The surface covered by the nanobody on histidyl-tRNA synthetase from Phaeodactylibacter combined helices, neighbouring strands and a loop at the N terminus.

The target sequence was: MKYRRLRNEELKELEKEFINFLAANQVTADDWKKIKEEDNDKADRLIEIFSDMVFDKVLEDVEYLEHKTPHDLKAFRFGEEQAEMNGLKIEGESSVDLTQQQSPQQMQEQLKLTGARLKLYTAEKKYAESRKMEIFHLMEGGALISRDGALFKSLESLKA

The starting nanobody was: EVQLVESGGGLVQAGGSLRLSCAASGSITSSTLLRWYRQAPGKQRELVASISGSGDTDYVDSVKGRFTISRDNAENTLYLQMNSLKPEDTAVYYCWDYDVSRFGNDYWGQGTQVTVSS

Structure prediction before any mutation:
Amino acid sequence: MKYRRLRNEELKELEKEFINFLAANQVTADDWKKIKEEDNDKADRLIEIFSDMVFDKVLEDVEYLEHKTPHDLKAFRFGEEQAEMNGLKIEGESSVDLTQQQSPQQMQEQLKLTGARLKLYTAEKKYAESRKMEIFHLMEGGALISRDGALFKSLESLKA
Amino acid sequence: EVQLVESGGGLVQAGGSLRLSCAASGSITSSTLLRWYRQAPGKQRELVASISGSGDTDYVDSVKGRFTISRDNAENTLYLQMNSLKPEDTAVYYCWDYDVSRFGNDYWGQGTQVTVSS
């Protein structure tokens, strides 16, 4: 198993895809019912194979991720050989929440009240194991897919 | 740089229990992915259990129902409660950490020996 087993909630959302997977492996609905009842190890192996196929497909297509907290925004872009990260964080104590919509002037006024400030930061990394595995670890750490990379591109444009 | 230090290993009879701890020198937060791995002599290192930043857990089939992974972010500590231990669980156990905030660096502990006698 390369990634992880899909959770029951995830399998329910992918029920049609799983049925198609079973059919492609010559496992009928009756066969599957018997396997679940009589051979739990085989049932688990089938789910693990399906899970790896699903993750491989999803991870192949990911180009951007983002991770947002009230005081820290991170945006990631995944190239063939390395990943890049643009970040924006609040330094100091503040009630400003970077995940909320607000005017830049209103945000700056709020930050000034407590002496906090915004800091841009960047990083890059060559993949330790693989591109897919890096994306998988970040998503398991709470990063979300960003289809258009808007946050990454916005932070990129702010670099001097 | 993060240092991870495991403790709680030792010798135990089959059917017994152990609780492993892993203390991190850096902050453990909702962005931190934590895992336990193990390596028996002459075998490849294998994943045992994983806990996501949101608290979702995953286990390898051979330990399901017997082992429980947990985390205490305030104490920067990862745990593995191991119950109903079998001789097949004999290995060096490693903690592992990956964090979105540290982008790109995974860290390994030095390992703690668990020996289960028949």

Residues were numbered sequentially along each chain, without an antibody scheme. Initially, the binder's CDR3 lay across the target's strands and the helix bearing E134, H137 and L138. CDR1 met the same helix, while CDR2 reached target R7. All structures and binding outcomes were computed, and none was measured. Each variant was made from the best design so far, the baseline, and compared with it.

The first edit, D99S, replaced a CDR3 aspartate that had no stable contact with the target. Introducing it raised the predicted affinity, and it entered the baseline. The serine made no lasting contact either, but a backbone hydrogen bond appeared between binder G53 and target E140. Any benefit was probably indirect, perhaps through loop conformation or the removal of a charge.

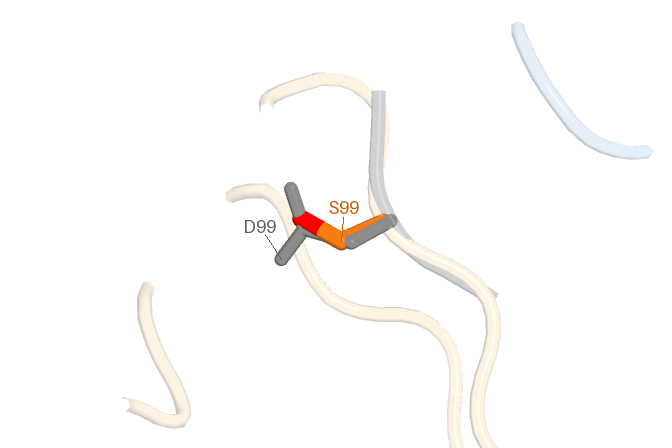
Binder edit D99S, with no target residue near enough to draw; close-ups show the old side chain in gray, the new in orange and target residues in blue. The close-ups each come from a single predicted structure, whose polar contacts are dashed; the discussion ignores those that don't recur across predictions.

Y98Q replaced a CDR3 tyrosine that hydrogen-bonded to target E134 and rested against H137 and L138. This variant was predicted to lose much of its affinity and could not be placed reliably on the target. Glutamine can donate a hydrogen bond, but presumably could not replace the ring's broad contact with the helix.

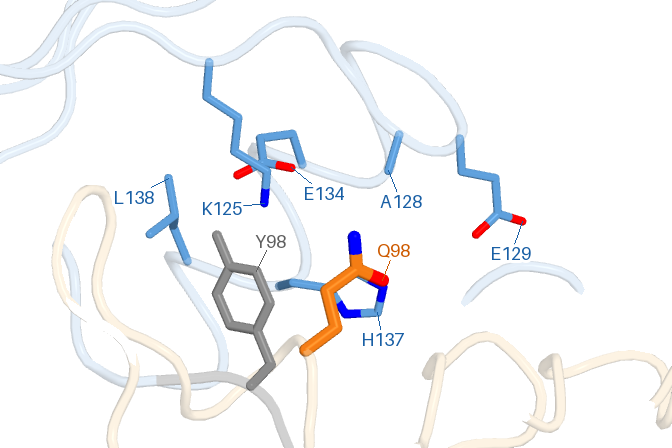
Binder edit Y98Q beside target E134, H137 and L138.

F103H altered the CDR3 phenylalanine that lay over target F76, A83, M85, A123, E124 and K125. Modelled binding was greatly weakened relative to the baseline, and no dependable arrangement emerged. The smaller, more polar ring probably suited this largely nonpolar patch poorly.

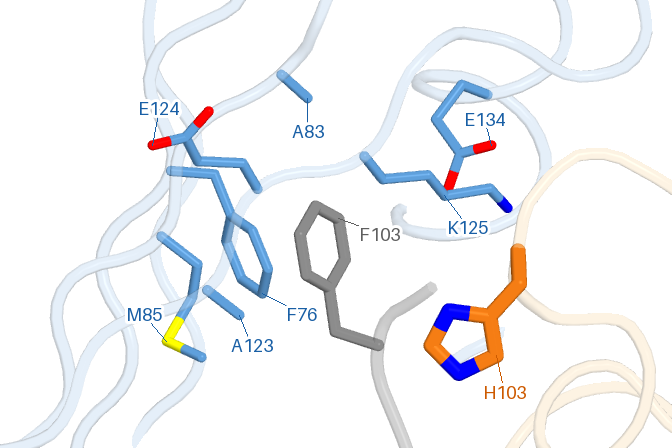
Binder edit F103H, overlaid on the baseline pose, with target F76, M85, A123 and K125.

F103I exchanged the same ring on the target's strands for a branched aliphatic side chain. The expected effect on affinity was strongly detrimental, and the binder's position became uncertain. Hydrophobicity alone therefore seemed insufficient without the reach and flat face of phenylalanine.

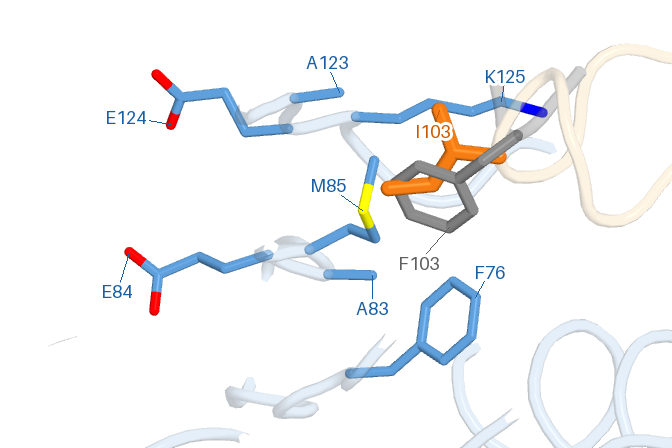
Binder edit F103I among target F76, A83, M85 and A123.

F103Y added a hydroxyl to the ring lying against target F76, A83 and M85. Introducing it sharply lowered the predicted affinity. The tyrosine hydrogen-bonded to target E134 and touched L138, but left A83, A123 and E124. The binder shifted, its R35 gaining a salt bridge with target E129 while CDR2 lost contacts with target R4, R7 and E140. Accommodating the hydroxyl apparently cost more than the new bonds returned.

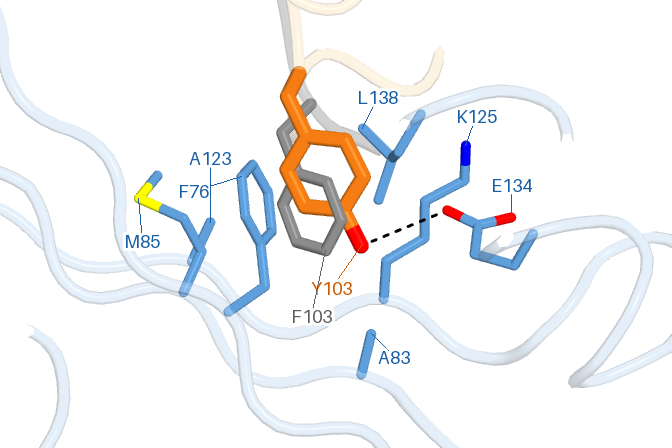
Binder edit F103Y with target F76, M85, K125, E134 and L138.

S52K lengthened a CDR2 residue that only grazed target E140. The variant suffered a large loss of computed affinity, with no credible binding geometry. Although lysine complements glutamate in charge, there may have been too little room for it.

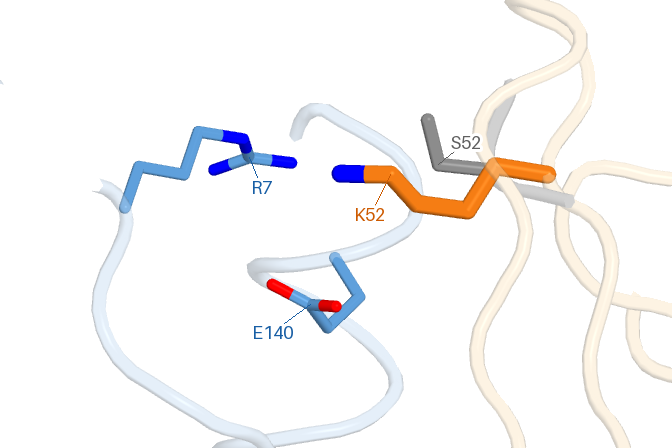
Binder edit S52K near target R7 and E140.

S31D placed a carboxylate in CDR1, where serine had lightly brushed target H67 and G141. Predicted binding improved, and the edit joined D99S in the baseline. The aspartate made the same marginal contacts, so these did not explain the gain, although a favourable electrostatic effect near target H67 was possible.

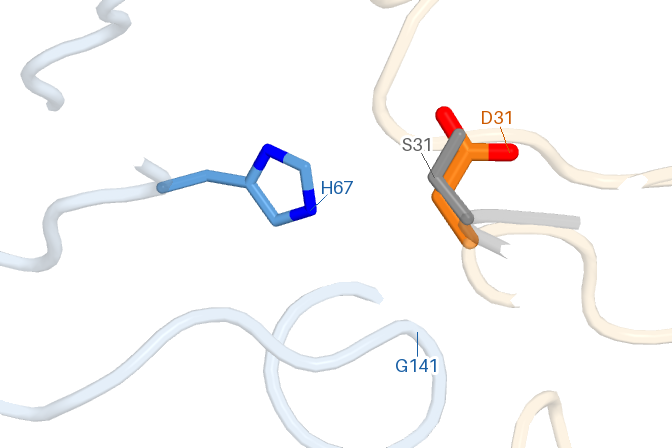
Binder edit S31D beside target H67 and G141.

Y98F removed the hydroxyl from the tyrosine that bonded to target E134 and leaned on E134, H137 and L138. The effect on modelled affinity was severely detrimental, and no trustworthy complex was obtained. Because the ring remained, the result suggested that the hydrogen bond was important in its own right.

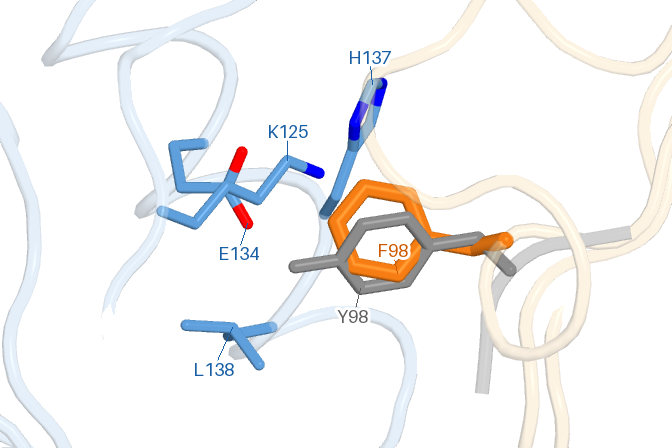
Binder edit F at position 98 (Y98F), overlaid on the baseline pose, with target E134, H137 and L138.

G53L added a side chain to the CDR2 glycine whose backbone bonded to that of target E140. Introducing it greatly lowered the expected affinity. The leucine touched target G141, but the backbone bond disappeared, as did the contact between binder F103 and target L138. Glycine probably permitted a close approach that leucine obstructed.

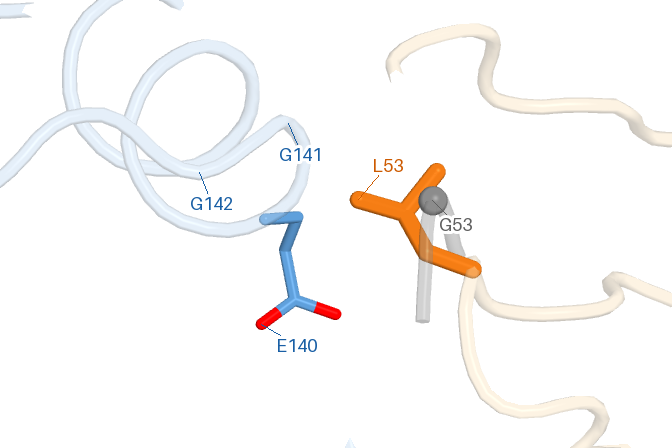
Binder edit G53L against target E140, G141 and G142.

Y98R put a positive charge in place of the tyrosine engaging target E134, H137 and L138. The variant lost heavily in predicted affinity, and its placement was unresolved. Arginine might have paired with the glutamate, but the site appeared to require a rigid ring and its hydroxyl together.

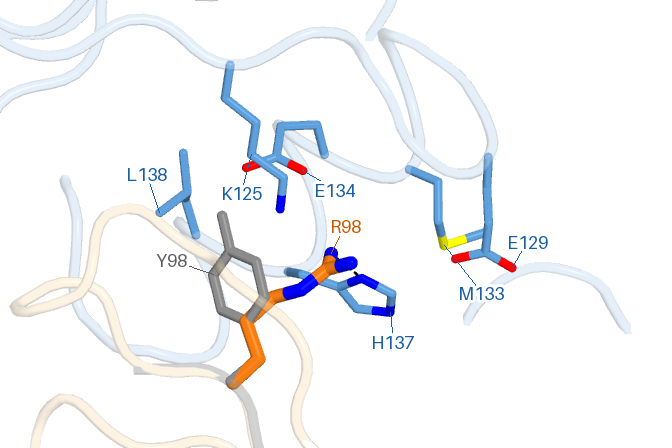
Binder edit Y98R with target E129, E134, H137 and L138.

D31N neutralised the CDR1 aspartate at the fringe of target H67 and G141. Computed binding was much weaker than in the baseline, even though the asparagine hydrogen-bonded to target H67 and the backbone of binder G104 bonded to target K125. Meanwhile, binder F103 lost target L138, and binder D61 approached the like-charged target D44. Given the similar shapes of the two side chains, the charge at position 31 may have mattered more than a hydrogen bond.

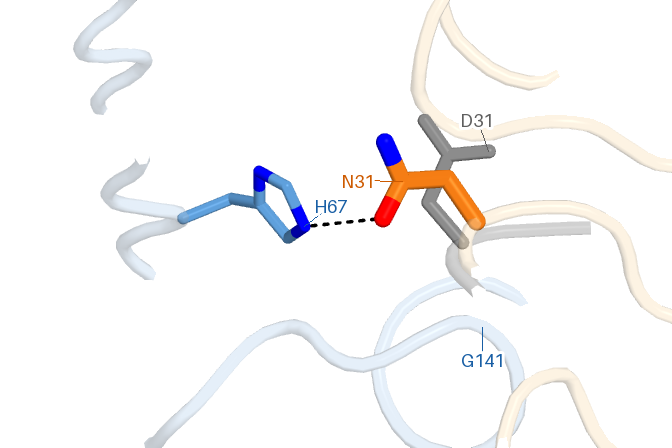
Binder edit D31N beside target H67 and G141.

R35H shortened the CDR1 residue that hydrogen-bonded to target H137. The predicted effect on affinity was highly detrimental. The histidine found no persistent partner and the binder moved, separating its L33 from target H137, its D58 from target R7 and its F103 from target A83. The long arginine thus seemed to help orient the whole nanobody.

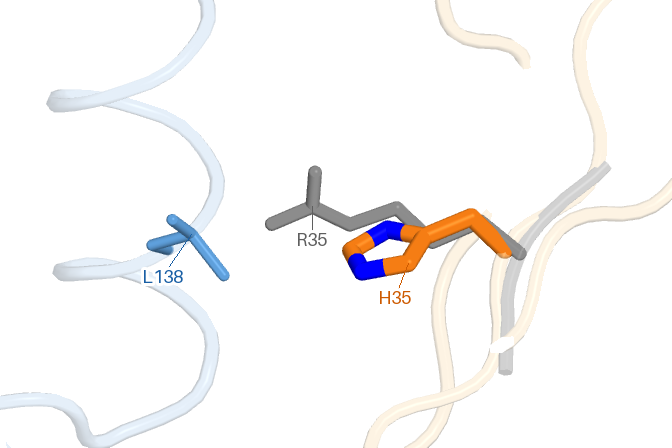
Binder edit R35H, with the earlier binder overlaid on the new pose, near target L138.

V100K changed the CDR3 valine nestled among target H67, F76, L138 and G141. Introducing it lowered the modelled affinity steeply and left the binding mode undetermined. A long, charged side chain was probably incompatible with this compact, mostly nonpolar site close to target K74.

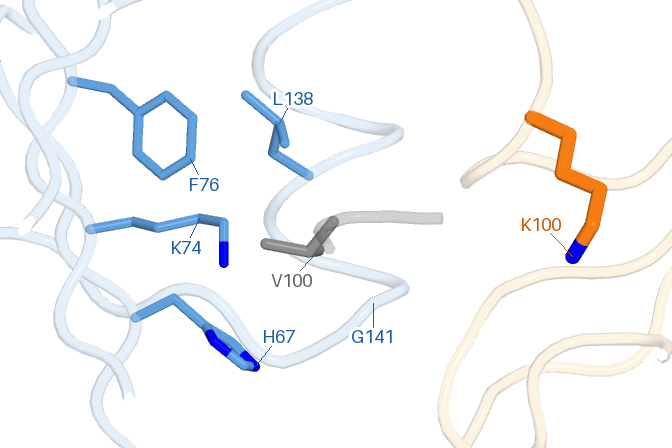
Binder edit V100K, overlaid on the baseline pose, with target H67, K74, F76 and L138.

F103L replaced the phenylalanine that, in this baseline, touched target L138 as well as the strand patch. The variant was predicted to lose substantial affinity. Leucine kept much of the patch but did not reach target A83 or L138, and binder Y98 no longer rested against target E134. As with isoleucine, an aliphatic group seemed unable to fill the space of the ring.

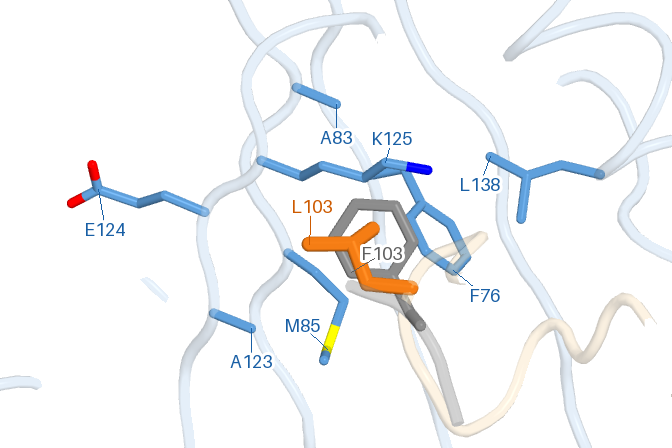
Binder edit F103L among target F76, A83, M85 and L138.

V100P substituted proline for the valine contacting target H67, F76, L138 and G141. Expected binding fell far below the baseline. Proline retained those contacts except the one with F76, suggesting that a nonpolar residue here also needed the appropriate shape; its constrained backbone may have added to the cost.

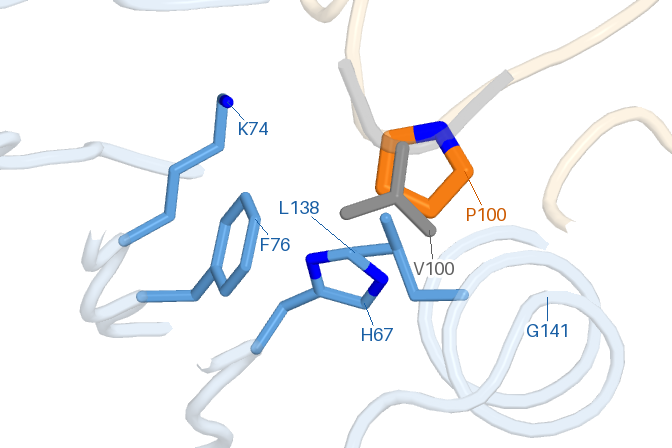
Binder edit V100P with target H67, F76, L138 and G141.

D31Y put an aromatic ring where aspartate had skimmed target H67 and G141. The computed effect on affinity was strongly detrimental, with no convincing placement of the binder. Loss of the negative charge, shared with D31N, was a plausible cause, possibly compounded by bulk.

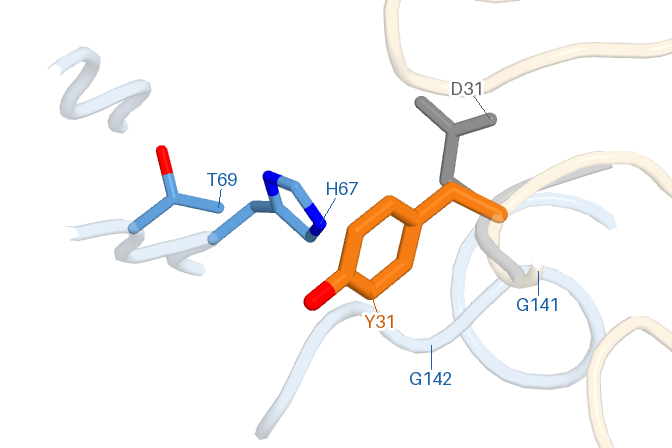
Binder edit D31Y near target H67, T69 and G141.

G104P replaced a CDR3 glycine that made only glancing contact with target K125 in the baseline. Introducing it raised the predicted affinity, and the edit was kept. Proline lay against target A123 and K125, while its backbone hydrogen-bonded to K125. The added nonpolar contact and a stiffer loop beside binder F103 probably helped, since the backbone bond had also appeared in variants that fared poorly.

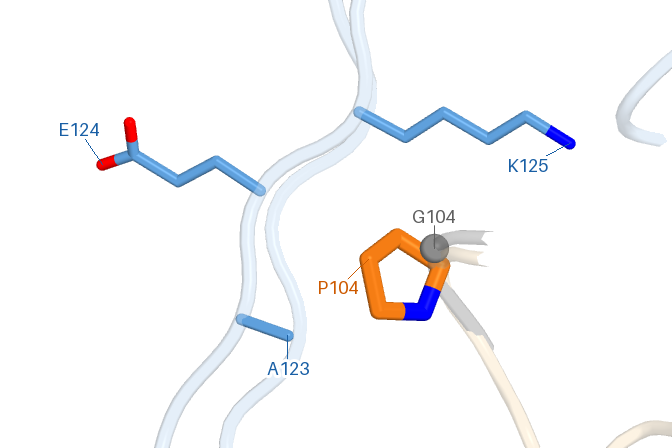
Binder edit G104P against target A123, E124 and K125.

The best design overall was S31D+D99S+G104P, which had a confidently modelled interface and was predicted to bind far better than the starting nanobody.

Its sequence was: EVQLVESGGGLVQAGGSLRLSCAASGSITSDTLLRWYRQAPGKQRELVASISGSGDTDYVDSVKGRFTISRDNAENTLYLQMNSLKPEDTAVYYCWDYSVSRFPNDYWGQGTQVTVSS

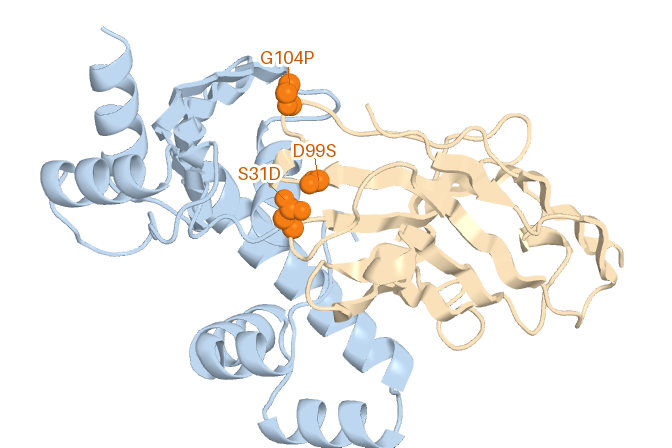
The whole final complex, with the target in pale blue, the binder in pale orange and the side chains introduced by S31D+D99S+G104P as orange spheres.

Taken together, the predictions favoured a binder whose CDR3 fitted closely across the target's strands and adjacent helix. That fit called for phenylalanine at binder position 103 on the patch around target F76 and M85, a compact valine at 100 reaching target F76 and L138, and tyrosine at 98, offering both a ring to the helix and a hydroxyl to target E134. Around this core, they favoured binder R35 bonded to target H137 and small residues at binder positions 52 and 53 beside target E140. Binder L33 and W96 against target H137, and the salt bridge from binder D58 to target R7, also belonged to the interface but were never edited.

The predicted gains came from binder positions that had made little or no contact, where the preferred residues were aspartate at 31, serine at 99 and proline at 104. The predictions argued against reshaping the core side chains, adding polarity at binder positions 100 or 103, or crowding CDR2, even where an edit offered a new hydrogen bond or an apparently complementary charge.